# Nanobody swaps against a mycobacterial ESAT-6-like protein

The target is an ESAT-6-like protein from Mycobacteriaceae, and the sequence used here may be a single domain of it. The binder is a 124-residue nanobody (VHH).

Target sequence: MSLRVTADELEQHAVFADSVANQLIDRHMKLAGRMTDLLSSGWTGAGADACQAAWDEWNEGFRLMIQGLTDEAQALQLASTAYRNSDTDAATRLHDAGTQL

Starting nanobody: QVKLEESGGGSVQTGGSLRLTCAASGRTSSIYSMGWFRQAPGKEREFVSGIRRDGSIIGYADSVKGRFTISRDNAKNTVDLQMNSLKPEDTAIYYCAAQTIDRRGGILSIEMYWGQGTQVTVSS

The two are predicted to dock like this:
């Protein structure tokens, strides 16, 4: 079985991946505000240290997730563009042949 | 790497208006979004509004929707918060925040930067 995809389908998936990334980045901004408030409140001790460590780990995971989404979106967009340029090249060759007459 | 400076705070009567401005300097090309948070005495810092580099709005807190408007000037690297119909409950320190996204050597970094805050006081 062969799978066929269109430039429009590839672009739709790229737009979706970017949309998910943007929503996560917006949520991160809001969460970072709450975490800044908590971690700069003067709270100290083993619990505060553990919370800081968990926040640092979460941020690393978050960065990797966004990097993956944006890399995927870019790859899908490049593939979509390649498909469209192939169609454009074919139309251009037909036009050039017509005008040489 | 980014520095934020707020201005426009002050005192106003209930029903009045204020316009806050945040100016960004430094590596401003890495700024993805800017926004405003506020913190009243004894309360948690809360999100007020945010705006992305492309001018699309992240949102407004329910308590300020319809009264506050966020806008951005990319040429000046500023973000404004127009605050209308102010209430005593809006009394707080207002902080500008910026979220940066930068790629160095293929590695994405995401950072948050904060201003020093500007006091807004709304009296009855």
């Amino acid at each position: 079985m062969s799978l066929r995809v269109t430039a429009d389908e590839l672009e739709q998936h790229a737009v979706f991946a970017d949309s998910v990334a943007n929503q996560l980045i917006d949520r991160h901004m809001k969460l970072a505000g709450r975490m800044t408030d908590l971690l700069s409140s003067g709270w100290t001790g083993a619990g505060a240290d553990a919370c800081q460590a968990a926040w640092d780990e979460w941020n690393e995971g978050f960065r990797l997730m966004i990097q993956g989404l944006t890399d995927e979106a870019q790859a899908l967009q490049l593939a979509s563009t390649a498909y469209r340029n192939s169609d454009t090249d074919a139309a251009t060759r037909l036009h050039d042949a017509g005008t040489q007459l | 790497q980014v520095k934020l400076e707020e201005s426009g705070g002050g005192s106003v009567q209930t029903g009045g208006s204020l316009r806050l401005t945040c100016a960004a300097s430094g590596r401003t090309s890495s700024i993805y979004s800017m926004g405003w948070f506020r913190q009243a005495p004894g309360k948690e810092r809360e999100f007020v509004s945010g705006i992305r580099r492309d001018g699309s709005i992240i949102g407004y807190a329910d308590s300020v929707k319809g009264r506050f408007t966020i806008s951005r000037d990319n040429a000046k690297n500023t973000v404004d918060l127009q605050m209308n119909s102010l209430k005593p409950e809006d009394t707080a320190i207002y902080y500008c925040a910026a979220q940066t996204i930068d790629r160095r050597g293929g590695i994405l970094s995401i950072e948050m930067y904060w201003g020093q805050g500007t006091q807004v006081t709304v009296s009855s």

The site covers two helical stretches of the target, N22 to D37 and F62 to D71. Both mix nonpolar residues (I25, M29, A32, F62, I66) with charged ones (D26, D37, R63, D71). The starting nanobody meets the first stretch with all three CDR loops and its framework, and the second with CDR3. Numbering is sequential along each chain and follows no antibody scheme.

All structures here are computer models, and every effect on binding is predicted from them rather than measured. Each candidate is made from and compared with the parent, the best design up to that point.

## I101→L, G106→V, S109→Y

The CDR3 swaps I101→L, G106→V and S109→Y leave predicted affinity about the same. Leucine lies against target I25 as isoleucine does, and V106 keeps the backbone hydrogen bond to target Q67. Tyrosine at 109, despite its size, only grazes target R63, like the serine it replaces. The starting design remains the parent.

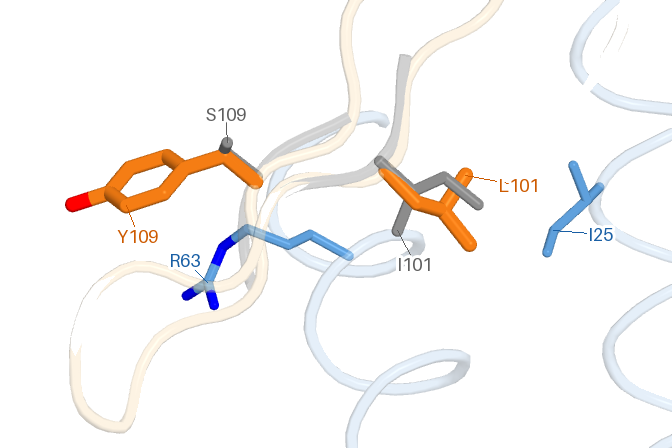
I101→L and S109→Y beside target I25 and R63, with old side chains in gray, new ones in orange and target residues in blue. The close-ups each come from a single predicted structure, whose polar contacts are dashed; the text goes by what most predictions agree on, which may be fewer bonds.

## R52→S, Q99→W, M112→T

Predicted affinity is far lower with R52→S, Q99→W and M112→T. In the parent, CDR2's R52 forms a salt bridge with target D26. In CDR3, Q99 hydrogen-bonds to target H28, and M112 covers target M29 and A32. The candidate cannot be placed reliably on the target, so its contacts are unknown. Lost charge at 52 and lost nonpolar surface at 112 are plausible causes.

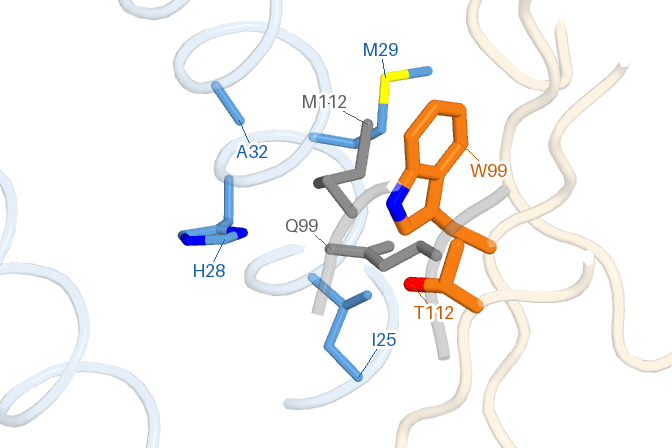
Q99→W and M112→T with target I25, H28, M29 and A32.

## Y32→P, I58→V, S109→D

Together, Y32→P, I58→V and S109→D lower predicted affinity sharply. The parent's Y32, in CDR1, hydrogen-bonds to target N22 and leans on I25, while CDR2's I58 rests against target D26. Proline lacks tyrosine's hydroxyl and aromatic ring, valine shortens the reach at 58, and aspartate adds charge near target R63. With no dependable model of the complex, these effects cannot be separated.

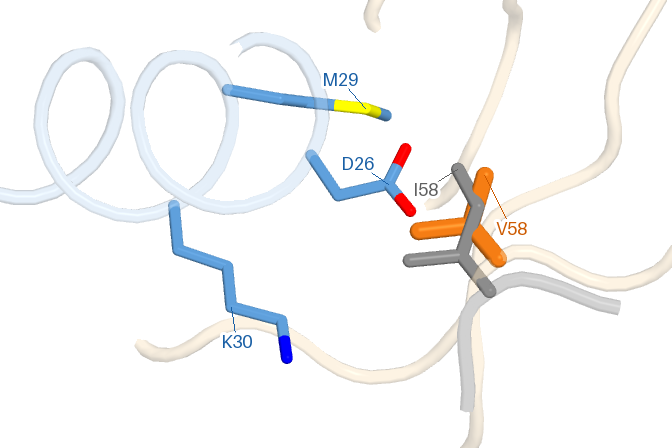
I58→V with target D26, M29 and K30.

## I58→G, Q99→D, I107→L

The candidate with I58→G, Q99→D and I107→L has much lower predicted affinity, and its position on the target is uncertain. Glycine removes the side chain that meets target D26. Aspartate at 99 would put a charge beside the target's nonpolar M29, which may be costly. CDR3's I107 only brushes target Q67 in the parent, so it has little contact to lose.

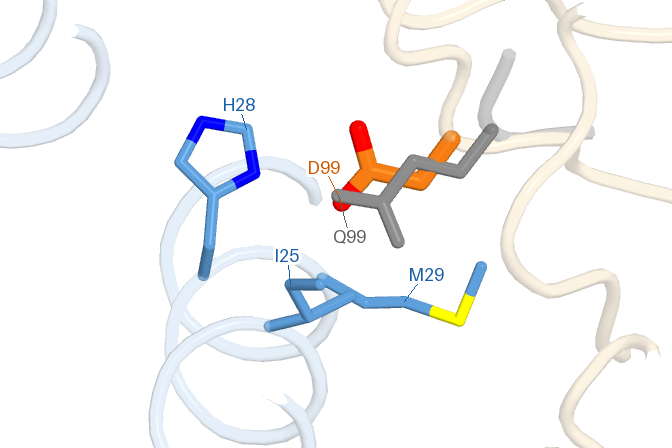
Q99→D with target I25, H28 and M29.

## R52→G, A97→V, L108→F

With R52→G, A97→V and L108→F, predicted affinity is lower. G52 gives up the salt bridge to target D26, and position 97 in CDR3 stays at the fringe of target M29. L108 lies against target I66 and Q67, whereas F108 meets R63 and Q67, its backbone hydrogen bond moving from Q67 to R63.

Elsewhere, binder S33 gains a hydrogen bond to target D26, and both S33 and I58 reach target M29. Framework F37 leaves M29, and Q39 loses its bond to target D37. The gains apparently do not repay the losses.

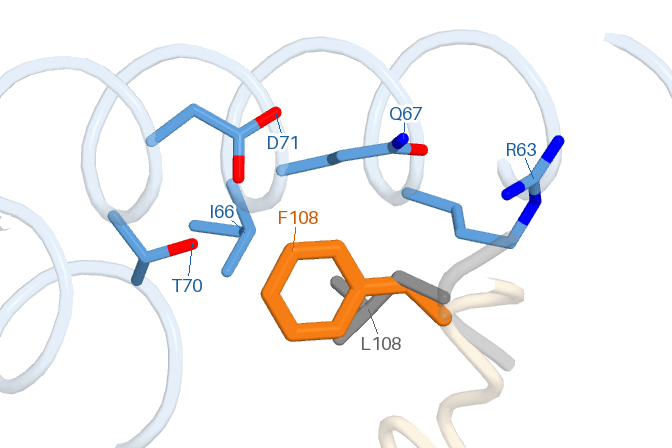
L108→F with target R63, I66, Q67, T70 and D71.

## R52→S, I58→P, G106→L

R52→S, I58→P and G106→L give far lower predicted affinity, and no convincing complex emerges. Both CDR2 side chains that meet target D26 are replaced, and proline may also distort the backbone. Leucine adds bulk where the parent's glycine bonds to target Q67, although the earlier valine suggests there is some room.

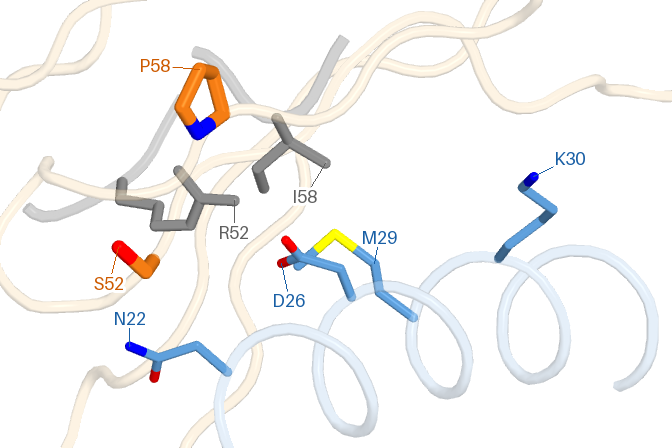
I58→P and R52→S with target N22, D26, M29 and K30.

## S56→R, Q99→V, L108→I

Predicted affinity is higher with S56→R, Q99→V and L108→I. Position 56, in CDR2, makes no lasting target contact before or after. V99 gives up the hydrogen bond to target H28 but stays against M29, where a nonpolar side chain may fit better. I108 keeps leucine's contacts with target Q67, makes less of I66 and adds a backbone hydrogen bond to R63. No single swap can be credited, and all three pass into the new parent.

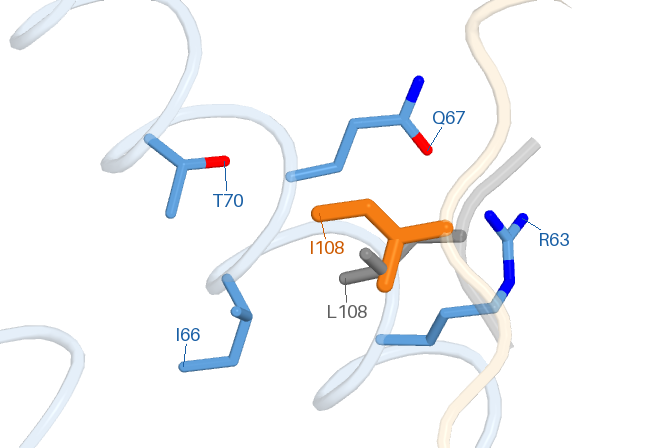
L108→I with target R63, I66, Q67 and T70.

## G35→Y, R52→N, S109→D

Combining G35→Y, R52→N and S109→D makes predicted affinity much lower. No trustworthy pose is found, so explanations rest on the parent. Neutral asparagine cannot reproduce the salt bridge to target D26, and tyrosine may crowd the spot where CDR1's G35 skims target M29. S109 has only marginal contact with target R63.

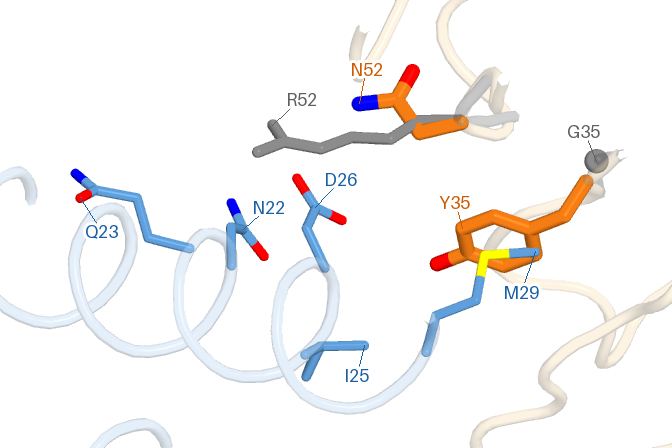
G35→Y and R52→N laid onto the parent's pose, with target N22, Q23, I25, D26 and M29.

## A97→W, V99→I, G106→S

For A97→W, V99→I and G106→S, predicted affinity is far lower, and the binding geometry is unresolved. The parent's A97 just reaches target M29, and V99 sits against it, so enlarging both may overfill that space. Serine at 106 could in principle keep the backbone bond to target Q67.

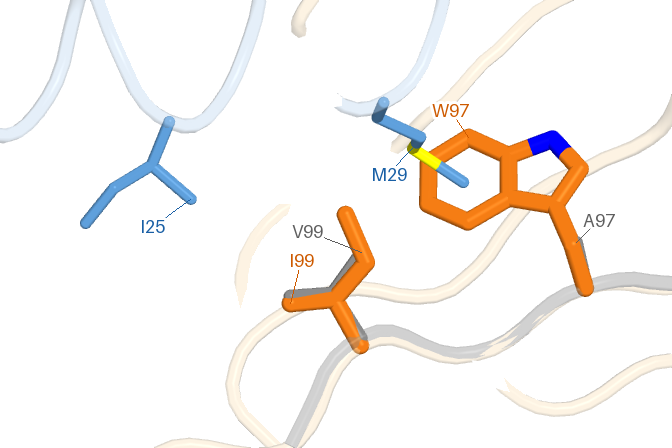
V99→I and A97→W laid onto the parent's pose, with target I25 and M29.

## Y32→F, S33→F, I108→Q

Y32→F, S33→F and I108→Q lower predicted affinity greatly. F32 lacks tyrosine's hydroxyl at a position that hydrogen-bonds to target N22. F33 puts a large ring where serine scarcely meets target M29, and Q108 makes the side chain beside target Q67 polar. Any of these could matter, but the modelled complex is too uncertain to tell.

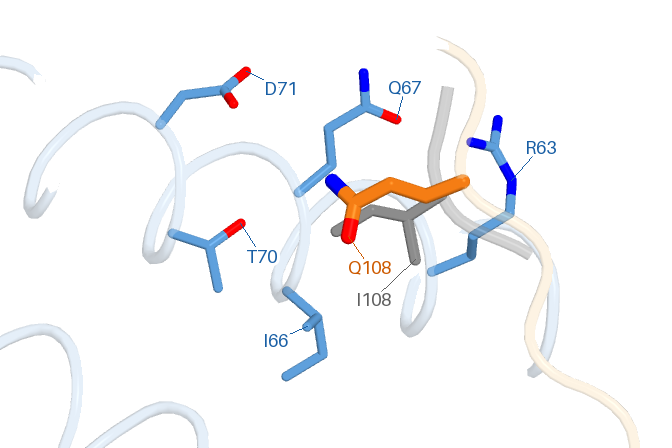
I108→Q laid onto the parent's pose, with target R63, I66, Q67, T70 and D71.

## G35→N, R52→G, I108→L

After G35→N, R52→G and I108→L, predicted affinity is lower, and the nanobody sits differently on the target. N35 finds a hydrogen bond to target N22, but G52 loses hold of D26. L108 touches target R63 and Q67 without isoleucine's backbone bonds. Leucine does bond to Q67 in the starting design, so that loss may reflect the changed pose.

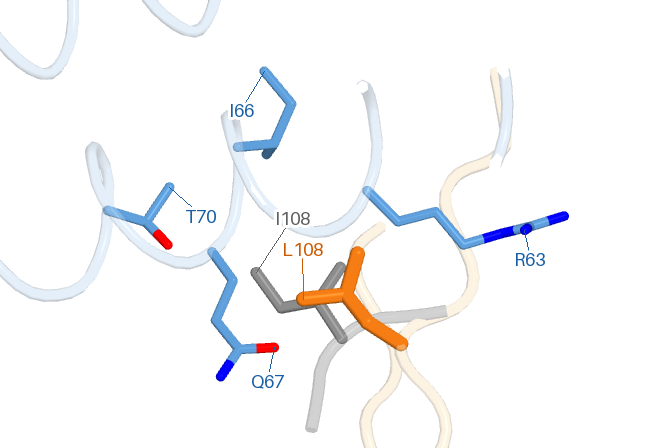
I108→L with target R63, I66, Q67 and T70.

## R103→N, I107→V, I110→V

Shortening CDR3 side chains with R103→N, I107→V and I110→V lowers predicted affinity. N103 loses arginine's hydrogen bond to target T70 and its salt bridge with D71. V110 still meets target F62 but no longer reaches I66, while position 107 stays peripheral to target R63 and Q67. The losses at 103 and 110 are both likely contributors.

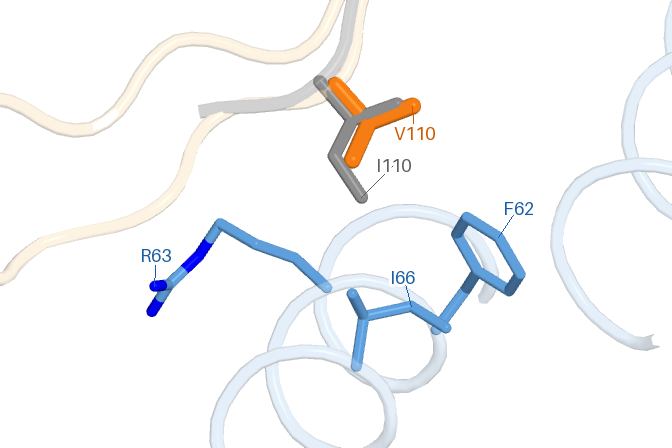
I110→V with target F62, R63 and I66.

## R53→K, V99→L, M112→F

The candidate with R53→K, V99→L and M112→F has higher predicted affinity. Neither residue at 53, in CDR2, holds a contact with the target. L99 stays against target M29, and F112 extends methionine's coverage of target M29 and A32 to G33. Alanine and glycine leave a flat patch of helix that may suit an aromatic ring.

In the framework, R45 gains a salt bridge with target D37 as Q39 loses its bond there, and F37 leaves target M29 and K30. The swaps are not tested separately, and all three are carried into the new parent.

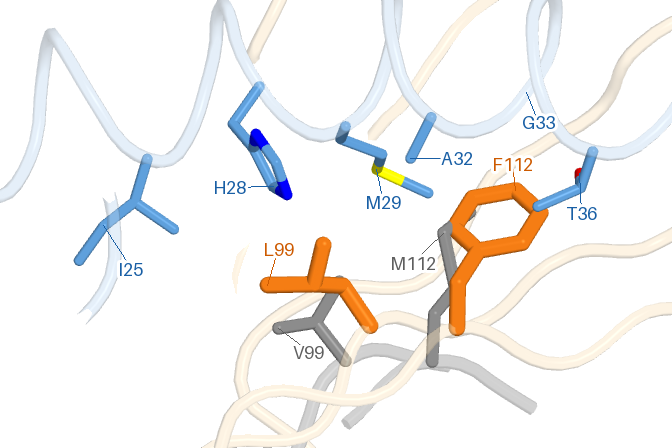
M112→F and V99→L with target I25, H28, M29, A32, G33 and T36.

## G106→S, I107→A, F112→S

Predicted affinity is far lower with G106→S, I107→A and F112→S. S106 keeps the backbone bond to target Q67, and A107 remains marginal. S112 only grazes target A32, where the ring covers M29, A32 and G33. Binder L99 also comes away from target M29, and I108 loses a contact it has with target I66 in this parent. The framework regains its earlier F37 and Q39 contacts but loses the R45 salt bridge. Reduced nonpolar contact around target M29 is the likeliest explanation.

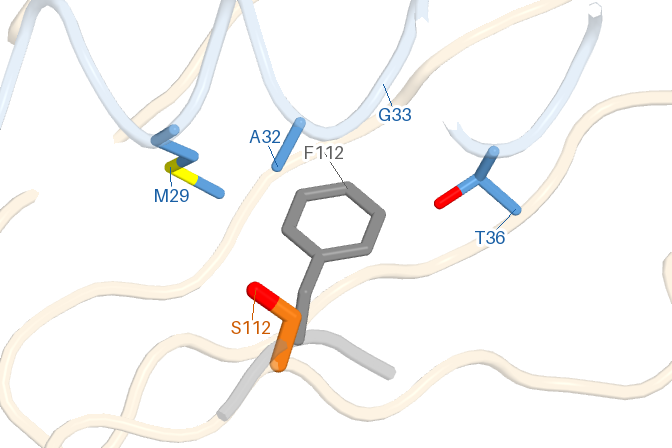
F112→S with target M29, A32, G33 and T36.

## L99→Y, I107→E, F112→M

With L99→Y, I107→E and F112→M, predicted affinity is essentially unchanged. Y99 reaches beyond target M29 to I25 and H28, hydrogen-bonding to the histidine, and E107 forms a salt bridge with target R63. However, M112 gives up target G33, and G106 loses its backbone bond to target Q67. The framework also trades contacts, regaining Q39's bond to target D37 but losing R45's salt bridge. Gains and losses seem to cancel, and the parent is kept.

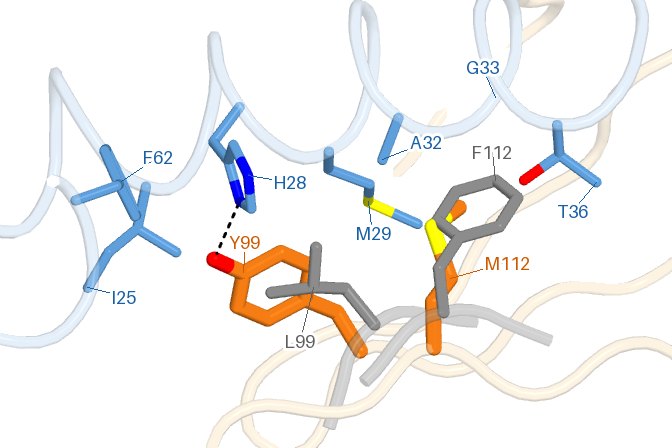
L99→Y and F112→M with target I25, H28, M29, A32, G33, T36 and F62.

## R103→I, G106→D, F112→L

R103→I, G106→D and F112→L result in much lower predicted affinity, with no credible bound structure. Isoleucine cannot replace arginine's polar bonds to target T70 and D71. Aspartate adds negative charge to a loop that approaches that acidic residue, and leucine may cover target M29, A32 and G33 less well than the ring does.

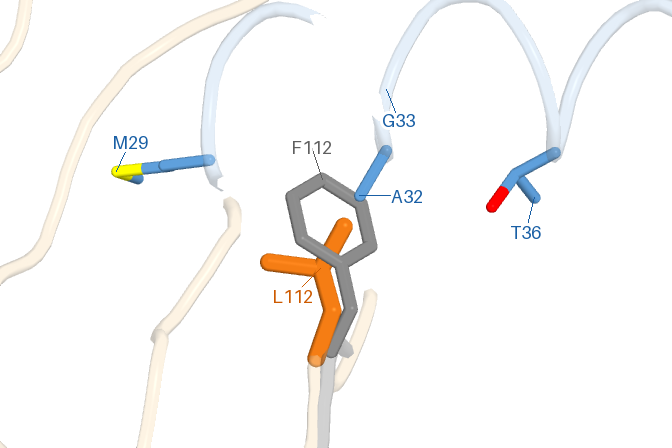
F112→L with target M29, A32, G33 and T36.

## The final design: R53→K, S56→R, Q99→L, L108→I, M112→F

The best design is the candidate made with R53→K, V99→L and M112→F, which also inherits S56→R and L108→I. Its predicted affinity is far higher than the starting nanobody's, and its interface is modelled with moderate confidence.

Final sequence: QVKLEESGGGSVQTGGSLRLTCAASGRTSSIYSMGWFRQAPGKEREFVSGIRKDGRIIGYADSVKGRFTISRDNAKNTVDLQMNSLKPEDTAIYYCAALTIDRRGGIISIEFYWGQGTQVTVSS

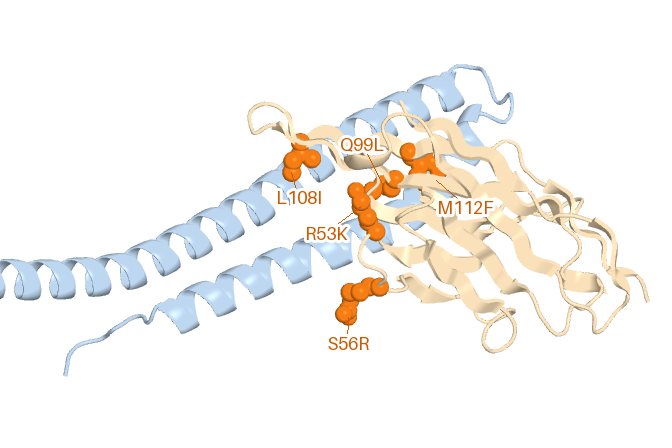
The whole final complex, with the target in pale blue, the binder in pale orange and side chains that differ from the start as orange spheres.

## What this target wants from a binder

Because swaps always come in groups, preferences at single positions are inferences. The predictions favor nonpolar cover over target M29, A32 and G33, with leucine or valine at binder position 99 and phenylalanine or methionine at 112. Tyrosine at 99 is tolerated in one combination. On the second helical stretch, they favor isoleucine at binder 108, with backbone bonds to target R63 and Q67, and at 110, spanning target F62 and I66.

They also favor arginines facing the target's aspartates: R52 with D26, R103 with D71 and framework R45 with D37. Every candidate that replaces R52 or R103 has lower predicted affinity, as does every one that changes Y32 (beside target N22 and I25) or I58 (beside target D26).

The predictions argue against small polar residues at binder 112, negative charge at 99, proline at 32 or 58, and large aromatics at 33, 35 or 97, where space near target M29 may be tight. Extra contacts need not raise predicted affinity when existing ones are lost in exchange.